# Nanobody edits against a bacterial AAA-type ATPase core domain

This site on a bacterial ATPase AAA-type core domain-containing protein posed a problem of mixed chemistry. Hydrophobic side chains from helices and strands lay among charged and polar groups, so a binder had to cover nonpolar surface while leaving those groups with partners or access to water.

Target sequence: MFSNRFGKKAIYLLDEPEAALSPARQLAFLQIIKELEQEAQFIIATHSPILLGYPHAQIIDFDARPIRETRYEDTMHYIITRRFLENRSKMLQELFDEGDE

Starting nanobody (VHH): EVQVVESGGGLVQPGGSLRLSCAASGFSSDVSPDAIGWYRQAPGNQHERVAIILFDGSAIYPDSVKGRFTISRDNAKNTGYLQMNSLKSEDTAVYYCATILFDENGVVTTYWGQGTQVTVSS

Predicted structure:
């Protein structure tokens, strides 16, 4: 008698889980994902530069044509967020065009 | 300060049902658990997670209990529940509730209850 030999991880879809989490709590959430990944596969739709940064995560850019895998450092979420944090005042000045106010 | 109290354990026949409750209290401010988990340990075995429910309502189960156990939570009461149906002798264990918080410094803290015994025996 053959037994079923397929041991498969359950697949969990998370839609923008960062919406309810501060940045610090997003970091804590990565620890929970790490603990659960042995039992589950996570597919996460996210705009968070923190969640996108999960080590060795496959990142798929659905806005690209054709749809493609991308590196974390090449995501617009990472690029724009990094630039803003490093140059907040200058970037805001350019965005608001406040040359003479 | 934080206390986690399990209840609802007991003796049940195979095929029976039990509902465990996990009441958490003593949180500072208006903090709710970020996740609630149920774990079990039978004598001579390691701890096994049997359910966890995340802040977004996603519930995760191992194959050993999938379809038989259902985790839920009442956010207003900081209470978690584990509905256990179609119980088998292999489900006999001490069941522990874990209340998991993410703090504003990125630290994960887990508060455990003392456990409630579930015995499935004819």
């Amino acid at each position: 008698m053959f037994s079923n030999r397929f041991g498969k991880k359950a697949i969990y879809l998370l839609d923008e889980p960062e919406a309810a989490l501060s940045p610090a709590r997003q970091l804590a959430f990565l620890q929970i994902i790490k603990e659960l990944e042995q039992e589950a596969q996570f597919i996460i739709a996210t705009h968070s530069p923190i969640l996108l940064g999960y080590p060795h995560a496959q990142i798929i850019d659905f806005d690209a044509r054709p749809i493609r895998e991308t590196r974390y450092e090449d995501t617009m979420h990472y690029i724009i967020t990094r630039r803003f944090l490093e140059n907040r005042s200058k970037m805001l000045q350019e965005l608001f065009d406040e040359g003479d106010e | 300060e934080v206390q986690v109290v399990e209840s609802g354990g007991g003796l049940v026949q195979p095929g029976g049902s039990l509902r465990l409750s996990c009441a958490a209290s003593g949180f500072s401010s208006d903090v709710s658990p970020d996740a609630i988990g149920w774990y079990r340990q039978a004598p001579g075995n390691q701890h096994e997670r049997v359910a966890i429910i995340l802040f977004d309502g996603s519930a995760i189960y191992p194959d050993s209990v999938k379809g038989r156990f259902t985790i839920s939570r009442d956010n207003a009461k900081n209470t978690g529940y584990l509905q256990m149906n179609s119980l088998k002798s292999e489900d006999t264990a001490v069941y522990y509730c874990a209340t998991i918080l993410f703090d504003e410094n990125g630290v994960v803290t887990t508060y455990w209850g003392q456990g409630t015994q579930v015995t499935v025996s004819s």

All structures and shifts in binding described here came from computation, with none measured. Residues are numbered sequentially along each chain, without an antibody scheme.

In the starting model, the binder's CDR3 lay along target helix residues R25 to I32, while CDR2 reached target P17, L21 and F29 and the strand residues Y12 and F42. Each trial edited the template, meaning the best design up to that point.

## CDR3 along the helix

In trial 1, D103R made predicted affinity far higher. Both aspartate and arginine only grazed target A24 and R25 from this CDR3 position, so the contacts did not explain the gain. The edit entered the template.

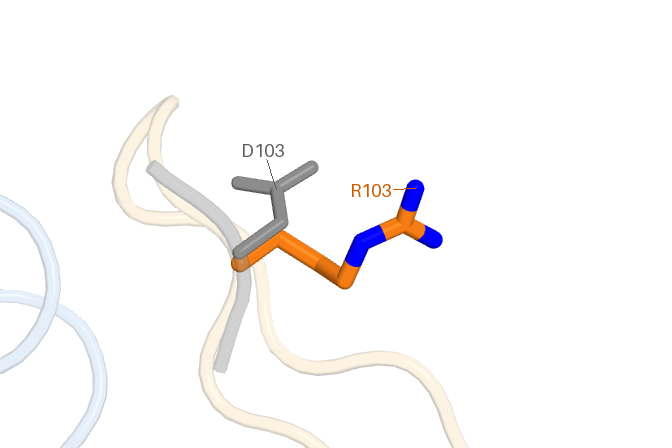
D103R is shown with the old side chain gray and the new one orange, and no target residue (blue in close-ups) near enough to draw. These views use one predicted model apiece and draw its polar contacts as dashes; some don't hold up in repeat predictions, and the text doesn't count them.

Trial 2, F102S+V108S, was expected to hurt badly. Binder F102 had rested against target L21, R25, A28, F29 and I32, and binder V108 against target A28, Q31 and I32. With two serines, no reliable binding pose emerged. These small polar side chains probably left the hydrophobic helix face uncovered, though the trial could not divide the blame.

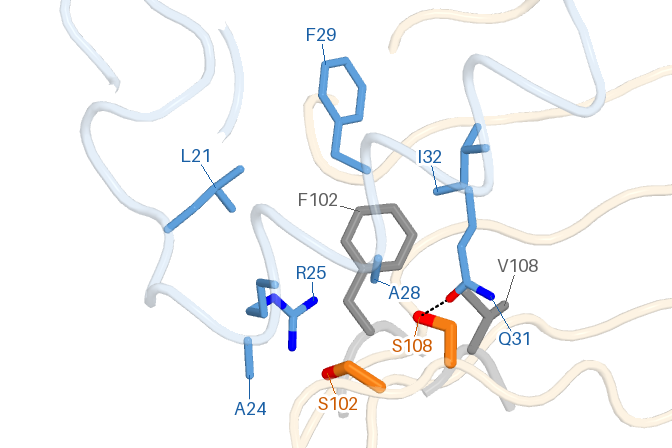
F102S+V108S is shown with target L21, A24, R25, A28, F29, Q31 and I32.

## CDR2 and the CDR3 tip

With L54T+I60W in trial 3, predicted affinity was far lower. In CDR2, I60 had packed against target Y12 and F42, while binder L54 skimmed target F29, I32, L36 and F42. The variant could not be placed with confidence. Tryptophan may have been too bulky beside the strands, threonine too polar for its surroundings, or both.

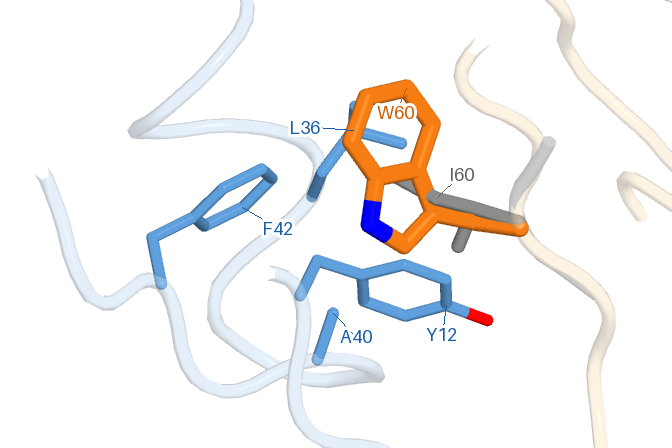
I60W is laid onto the earlier design's pose beside target Y12, L36, A40 and F42.

G106Y+V107I, in trial 4, was expected to hurt severely. Binder G106 had lain loosely beside target A24, L27, A28 and Q31. Tyrosine packed against target L27 and made a backbone hydrogen bond to Q31, while binder position 107 stayed marginal to target A28. These contacts did not account for the loss.

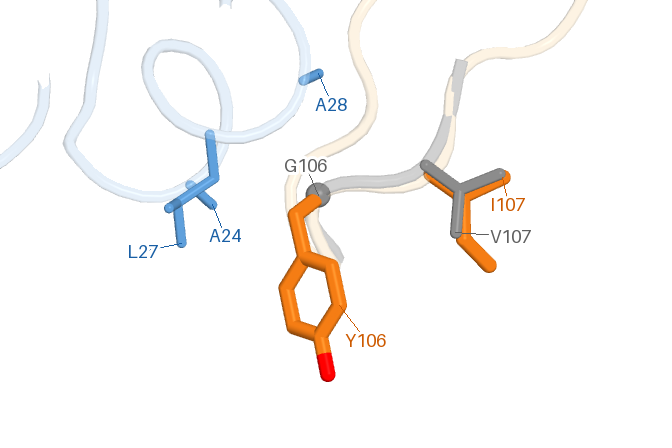
G106Y+V107I appears beside target A24, L27 and A28.

Trial 5 made G106A alone, and predicted affinity was essentially unchanged. Alanine made the same contacts with target L27 and Q31 that tyrosine had, and binder I60 picked up target A40. Position 106 therefore tolerated a small side chain, but extra contacts did not guarantee a gain. The template kept its glycine.

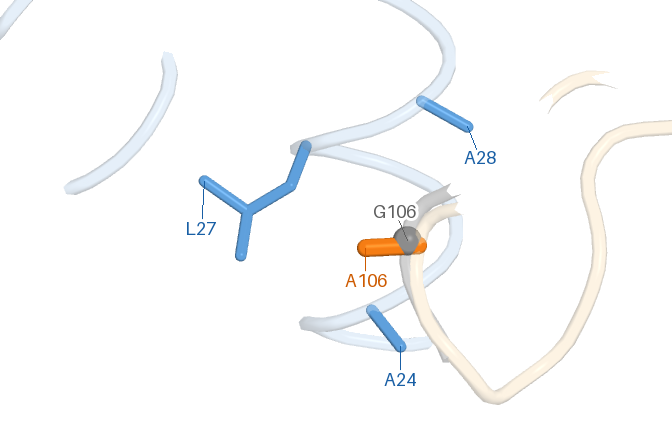
G106A is shown with target A24, L27 and A28.

In trial 6, F55R gave far lower predicted affinity. The CDR2 phenylalanine had sat against target P17, L21 and F29, and the arginine variant had no dependable pose. That nonpolar patch presumably offered nothing to compensate for burying a charge.

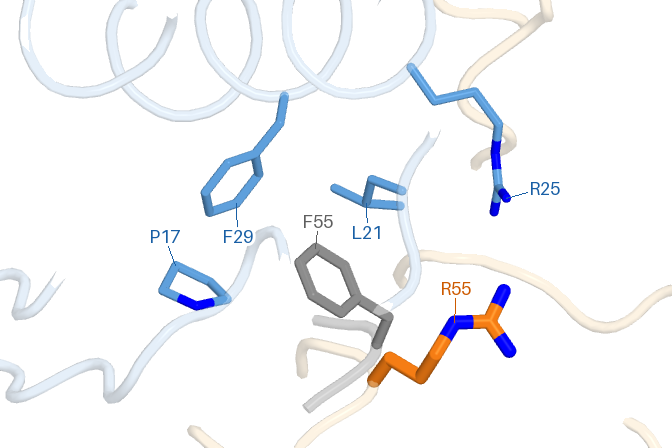
F55R is shown with target P17, L21, R25 and F29.

Trial 7 combined S58T+G106A and was expected to help. Binder S58 had only brushed target L14, whereas threonine, with its extra methyl group, packed against target Y12 and L14. Alanine again met target L27 and Q31. Since G106A alone had been neutral, the gain probably came from S58T, by itself or together with the alanine. Both edits joined the template.

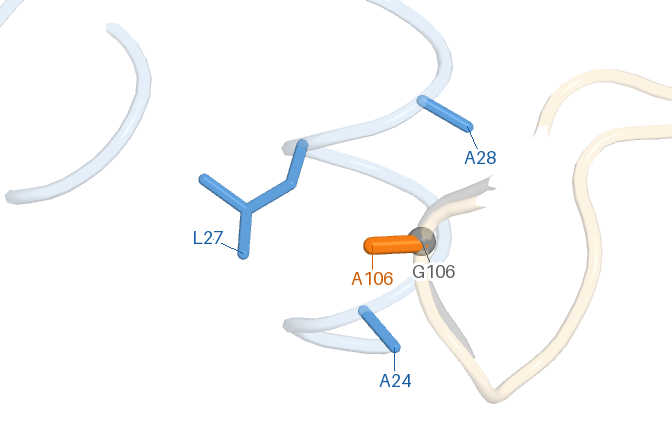
The G106A edit of this pair appears with target A24, L27 and A28.

## CDR3 near target A28

R103L, in trial 8, left predicted affinity about the same. Arginine had been at the fringe of target A24, R25 and A28, and leucine remained just as peripheral to the first two. The positive charge seemed dispensable, although the template retained it.

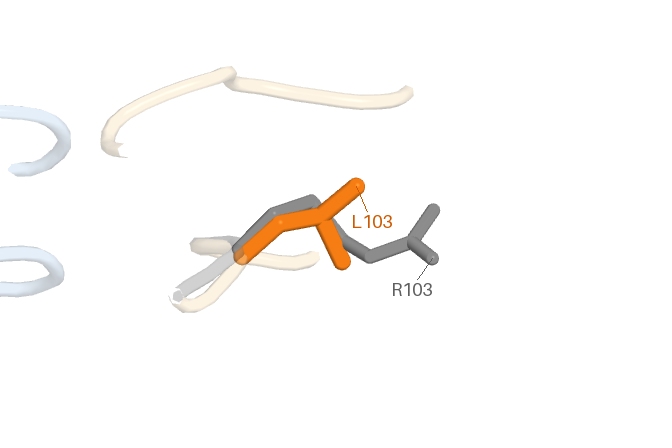
R103L is shown with no target residue close enough to draw.

Trial 9, R103T, was expected neither to help nor to hurt. Threonine lightly touched the same target residues as arginine, and binder A106 gained packing against target A24. With three dissimilar residues performing alike, the gain in trial 1 may have come from removing aspartate. R103 stayed in the template.

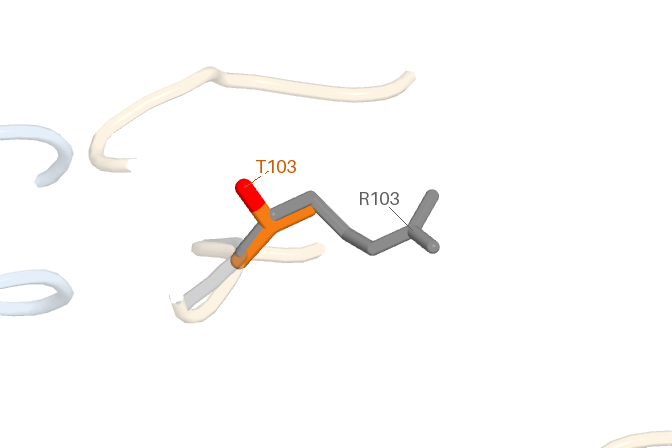
R103T is shown without target residues, as none lay near enough.

For V108L in trial 10, predicted affinity was much lower. Valine had fitted against target A28, Q31 and I32, but leucine yielded no trustworthy complex. Both are hydrophobic, so shape was the likely issue: the longer leucine may not have fitted where the loop lay close to the helix.

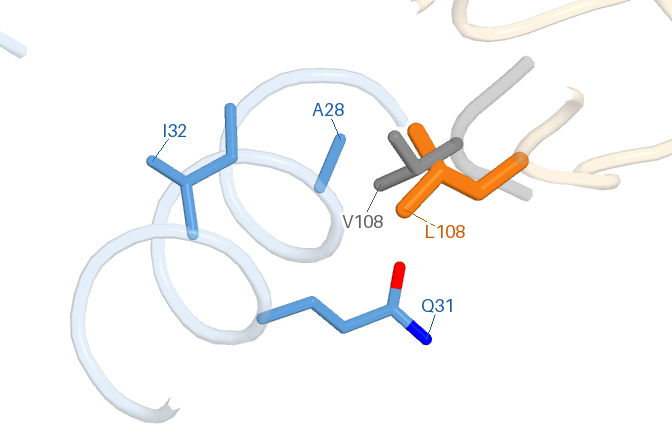
V108L appears with target A28, Q31 and I32.

## CDR2 at the strand and the nonpolar patch

T58Y, in trial 11, was expected to hurt greatly. Threonine had packed against target Y12 and L14. The variant was modelled in a different pose, with tyrosine against target R83, suggesting that the large ring was hard to accommodate in the original arrangement.

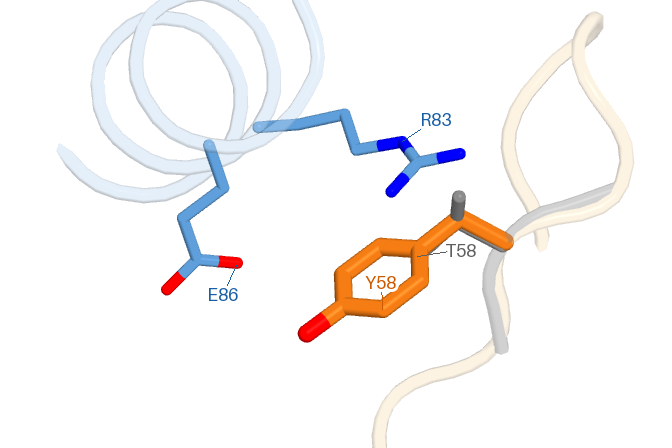
T58Y is shown near target R83 and E86, with the old binder laid onto the new pose.

Trial 12 introduced F55L+E104Q, and predicted affinity came out far lower. Binder F55 had covered target P17, L21 and F29, while binder E104 had hydrogen-bonded to target S22 and leaned on R25. No convincing pose remained. Losing the aromatic ring, the negative charge or both could have been responsible.

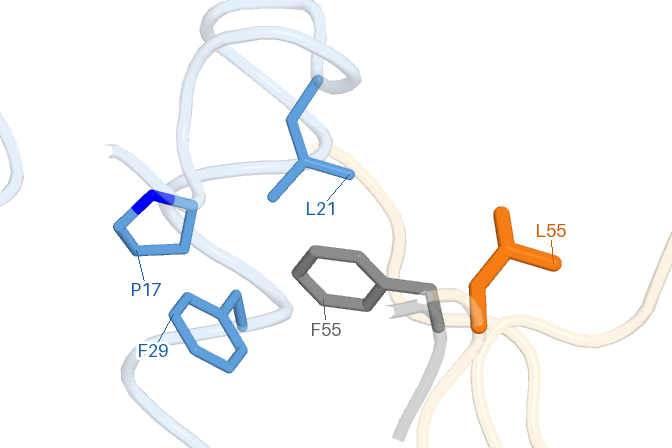
F55L is laid onto the earlier design's pose beside target P17, L21 and F29.

In trial 13, F55I+R103I was expected to hurt heavily. The variant's placement was too uncertain to assign contacts. Binder R103 had been peripheral and had tolerated leucine and threonine, which made F55I the likelier cause, though it was not isolated. A branched side chain may have been a poor substitute for a flat ring against target P17, L21 and F29.

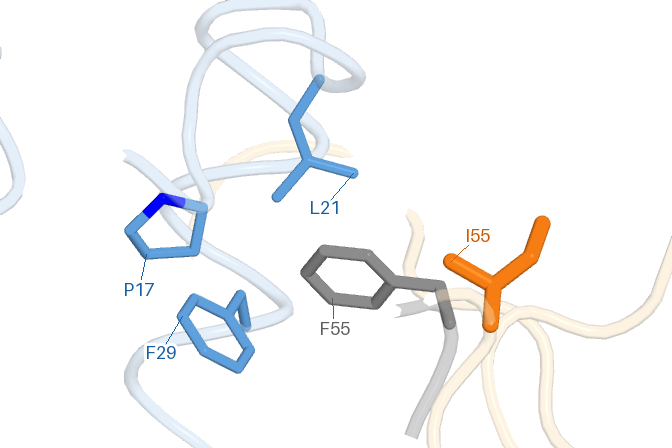
F55I is overlaid on the earlier design's pose with target P17, L21 and F29.

## The helix from target R25 to L36

After F102E in trial 14, predicted affinity was far lower. Phenylalanine had packed against target R25, A28, F29 and I32, with a backbone hydrogen bond to R25. Glutamate gave no credible pose. Even with that arginine nearby, a carboxylate was probably unsuited to such a largely hydrophobic spot.

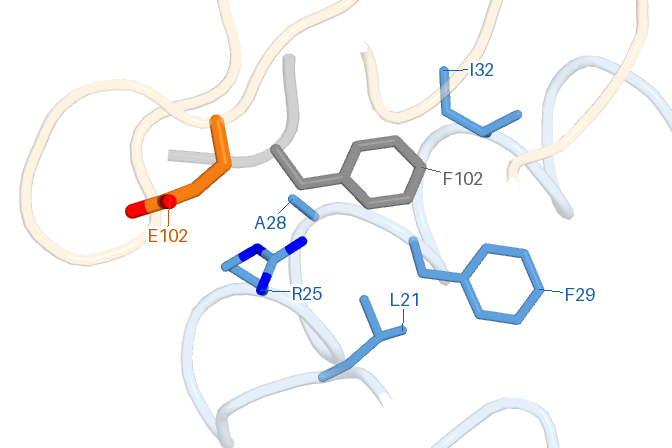
F102E is laid onto the earlier design's pose with target L21, R25, A28, F29 and I32.

Trial 15, E104D, was expected to hurt. Glutamate had hydrogen-bonded to target S22 and packed against R25, whereas aspartate only skirted target S22, A24 and R25. The charge was preserved, so the loss plausibly reflected a reach shorter by one methylene group.

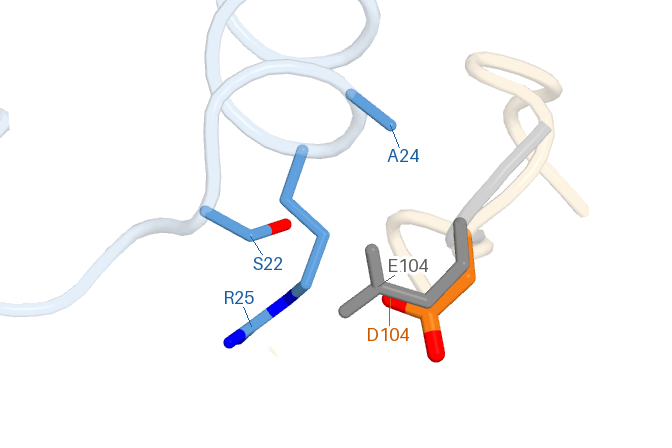
E104D appears with target S22, A24 and R25.

I52F+N105F, in trial 16, produced much lower predicted affinity. Binder I52 had contacted target L36, and phenylalanine added target I32. Binder position 105 hardly met target A24 before or after. Elsewhere, binder L54 gained packing against target F29, and binder E104 lost its packing against target R25. Added bulk may have shifted the fit, but neither edit was tested alone.

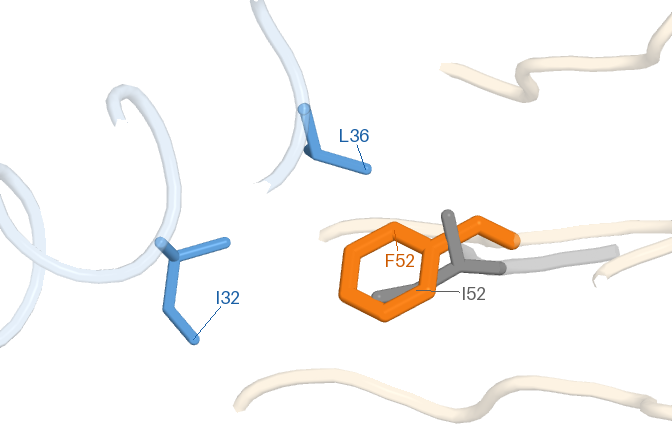
I52F is shown with target I32 and L36.

## CDR2 along target Y12 to L14

With D56T+V107S in trial 17, predicted affinity was higher. Binder D56 had scarcely reached target L14, and threonine packed against it. At binder position 107, serine grazed target A28, as valine had, and also Q31. Binder L54 gained packing against target L36, as did binder A106 against target A24. Replacing a charge beside a leucine was a plausible benefit, though the credit could not be assigned to either edit. Both went into the template.

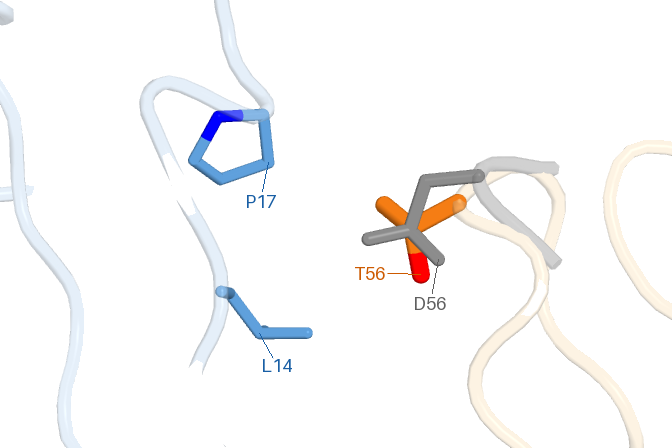
D56T appears with target L14 and P17.

Trial 18, T58Y+A59L, was expected to hurt. Tyrosine kept threonine's contacts with target Y12 and L14, packed against target L13 and hydrogen-bonded to its backbone. Binder L59 made a backbone hydrogen bond to target Y12, which alanine had only brushed. However, binder F55 lost its packing against target P17, suggesting that making room at the strand disturbed the neighbouring patch. Neither edit was kept.

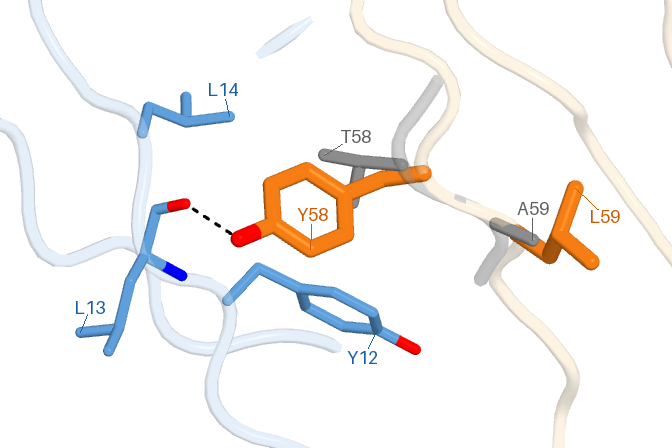
T58Y+A59L is shown with target Y12, L13 and L14.

## The whole interface

The best design carried D56T+S58T+D103R+G106A+V107S. Its predicted affinity was far higher than that of the start, and its interface was modelled with confidence.

Final sequence: EVQVVESGGGLVQPGGSLRLSCAASGFSSDVSPDAIGWYRQAPGNQHERVAIILFTGTAIYPDSVKGRFTISRDNAKNTGYLQMNSLKSEDTAVYYCATILFRENASVTTYWGQGTQVTVSS

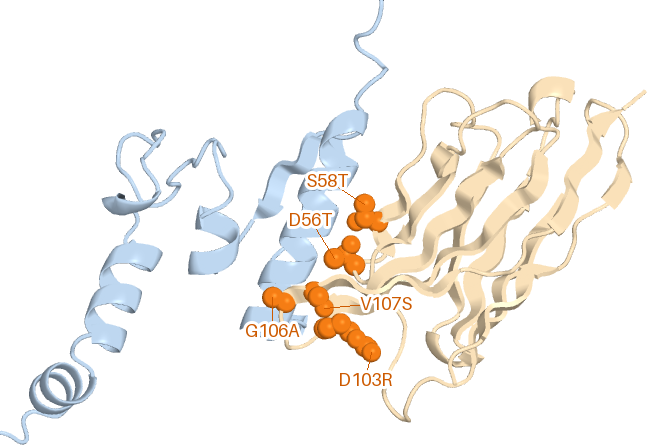
The final complex is shown with the target pale blue, the binder pale orange and the side chains that differ from the start as orange spheres.

The predictions favored two phenylalanine anchors on the binder: F55 against target P17, L21 and F29, and F102 against target R25, A28, F29 and I32. Around them they favored compact side chains, with V108 and a small residue at 106 along the helix, and T56 and T58 beside target L14. Binder I52 and I60 covered target L36 and the Y12 and F42 pair, respectively.

At the polar edges, binder position 104 did better with glutamate's reach toward target S22. Salt bridges from binder D34 to target R25 and binder R49 to target E39 appeared in both the starting and final models but were never probed. Binder position 103 accepted arginine, leucine or threonine.

The predictions argued against aspartate at 103 or 104, charges at the anchors, leucine at 108 and tyrosine at 58. On the evidence of paired edits only, they also disfavored aliphatic replacements for F55 and large rings at 52, 60 and 106.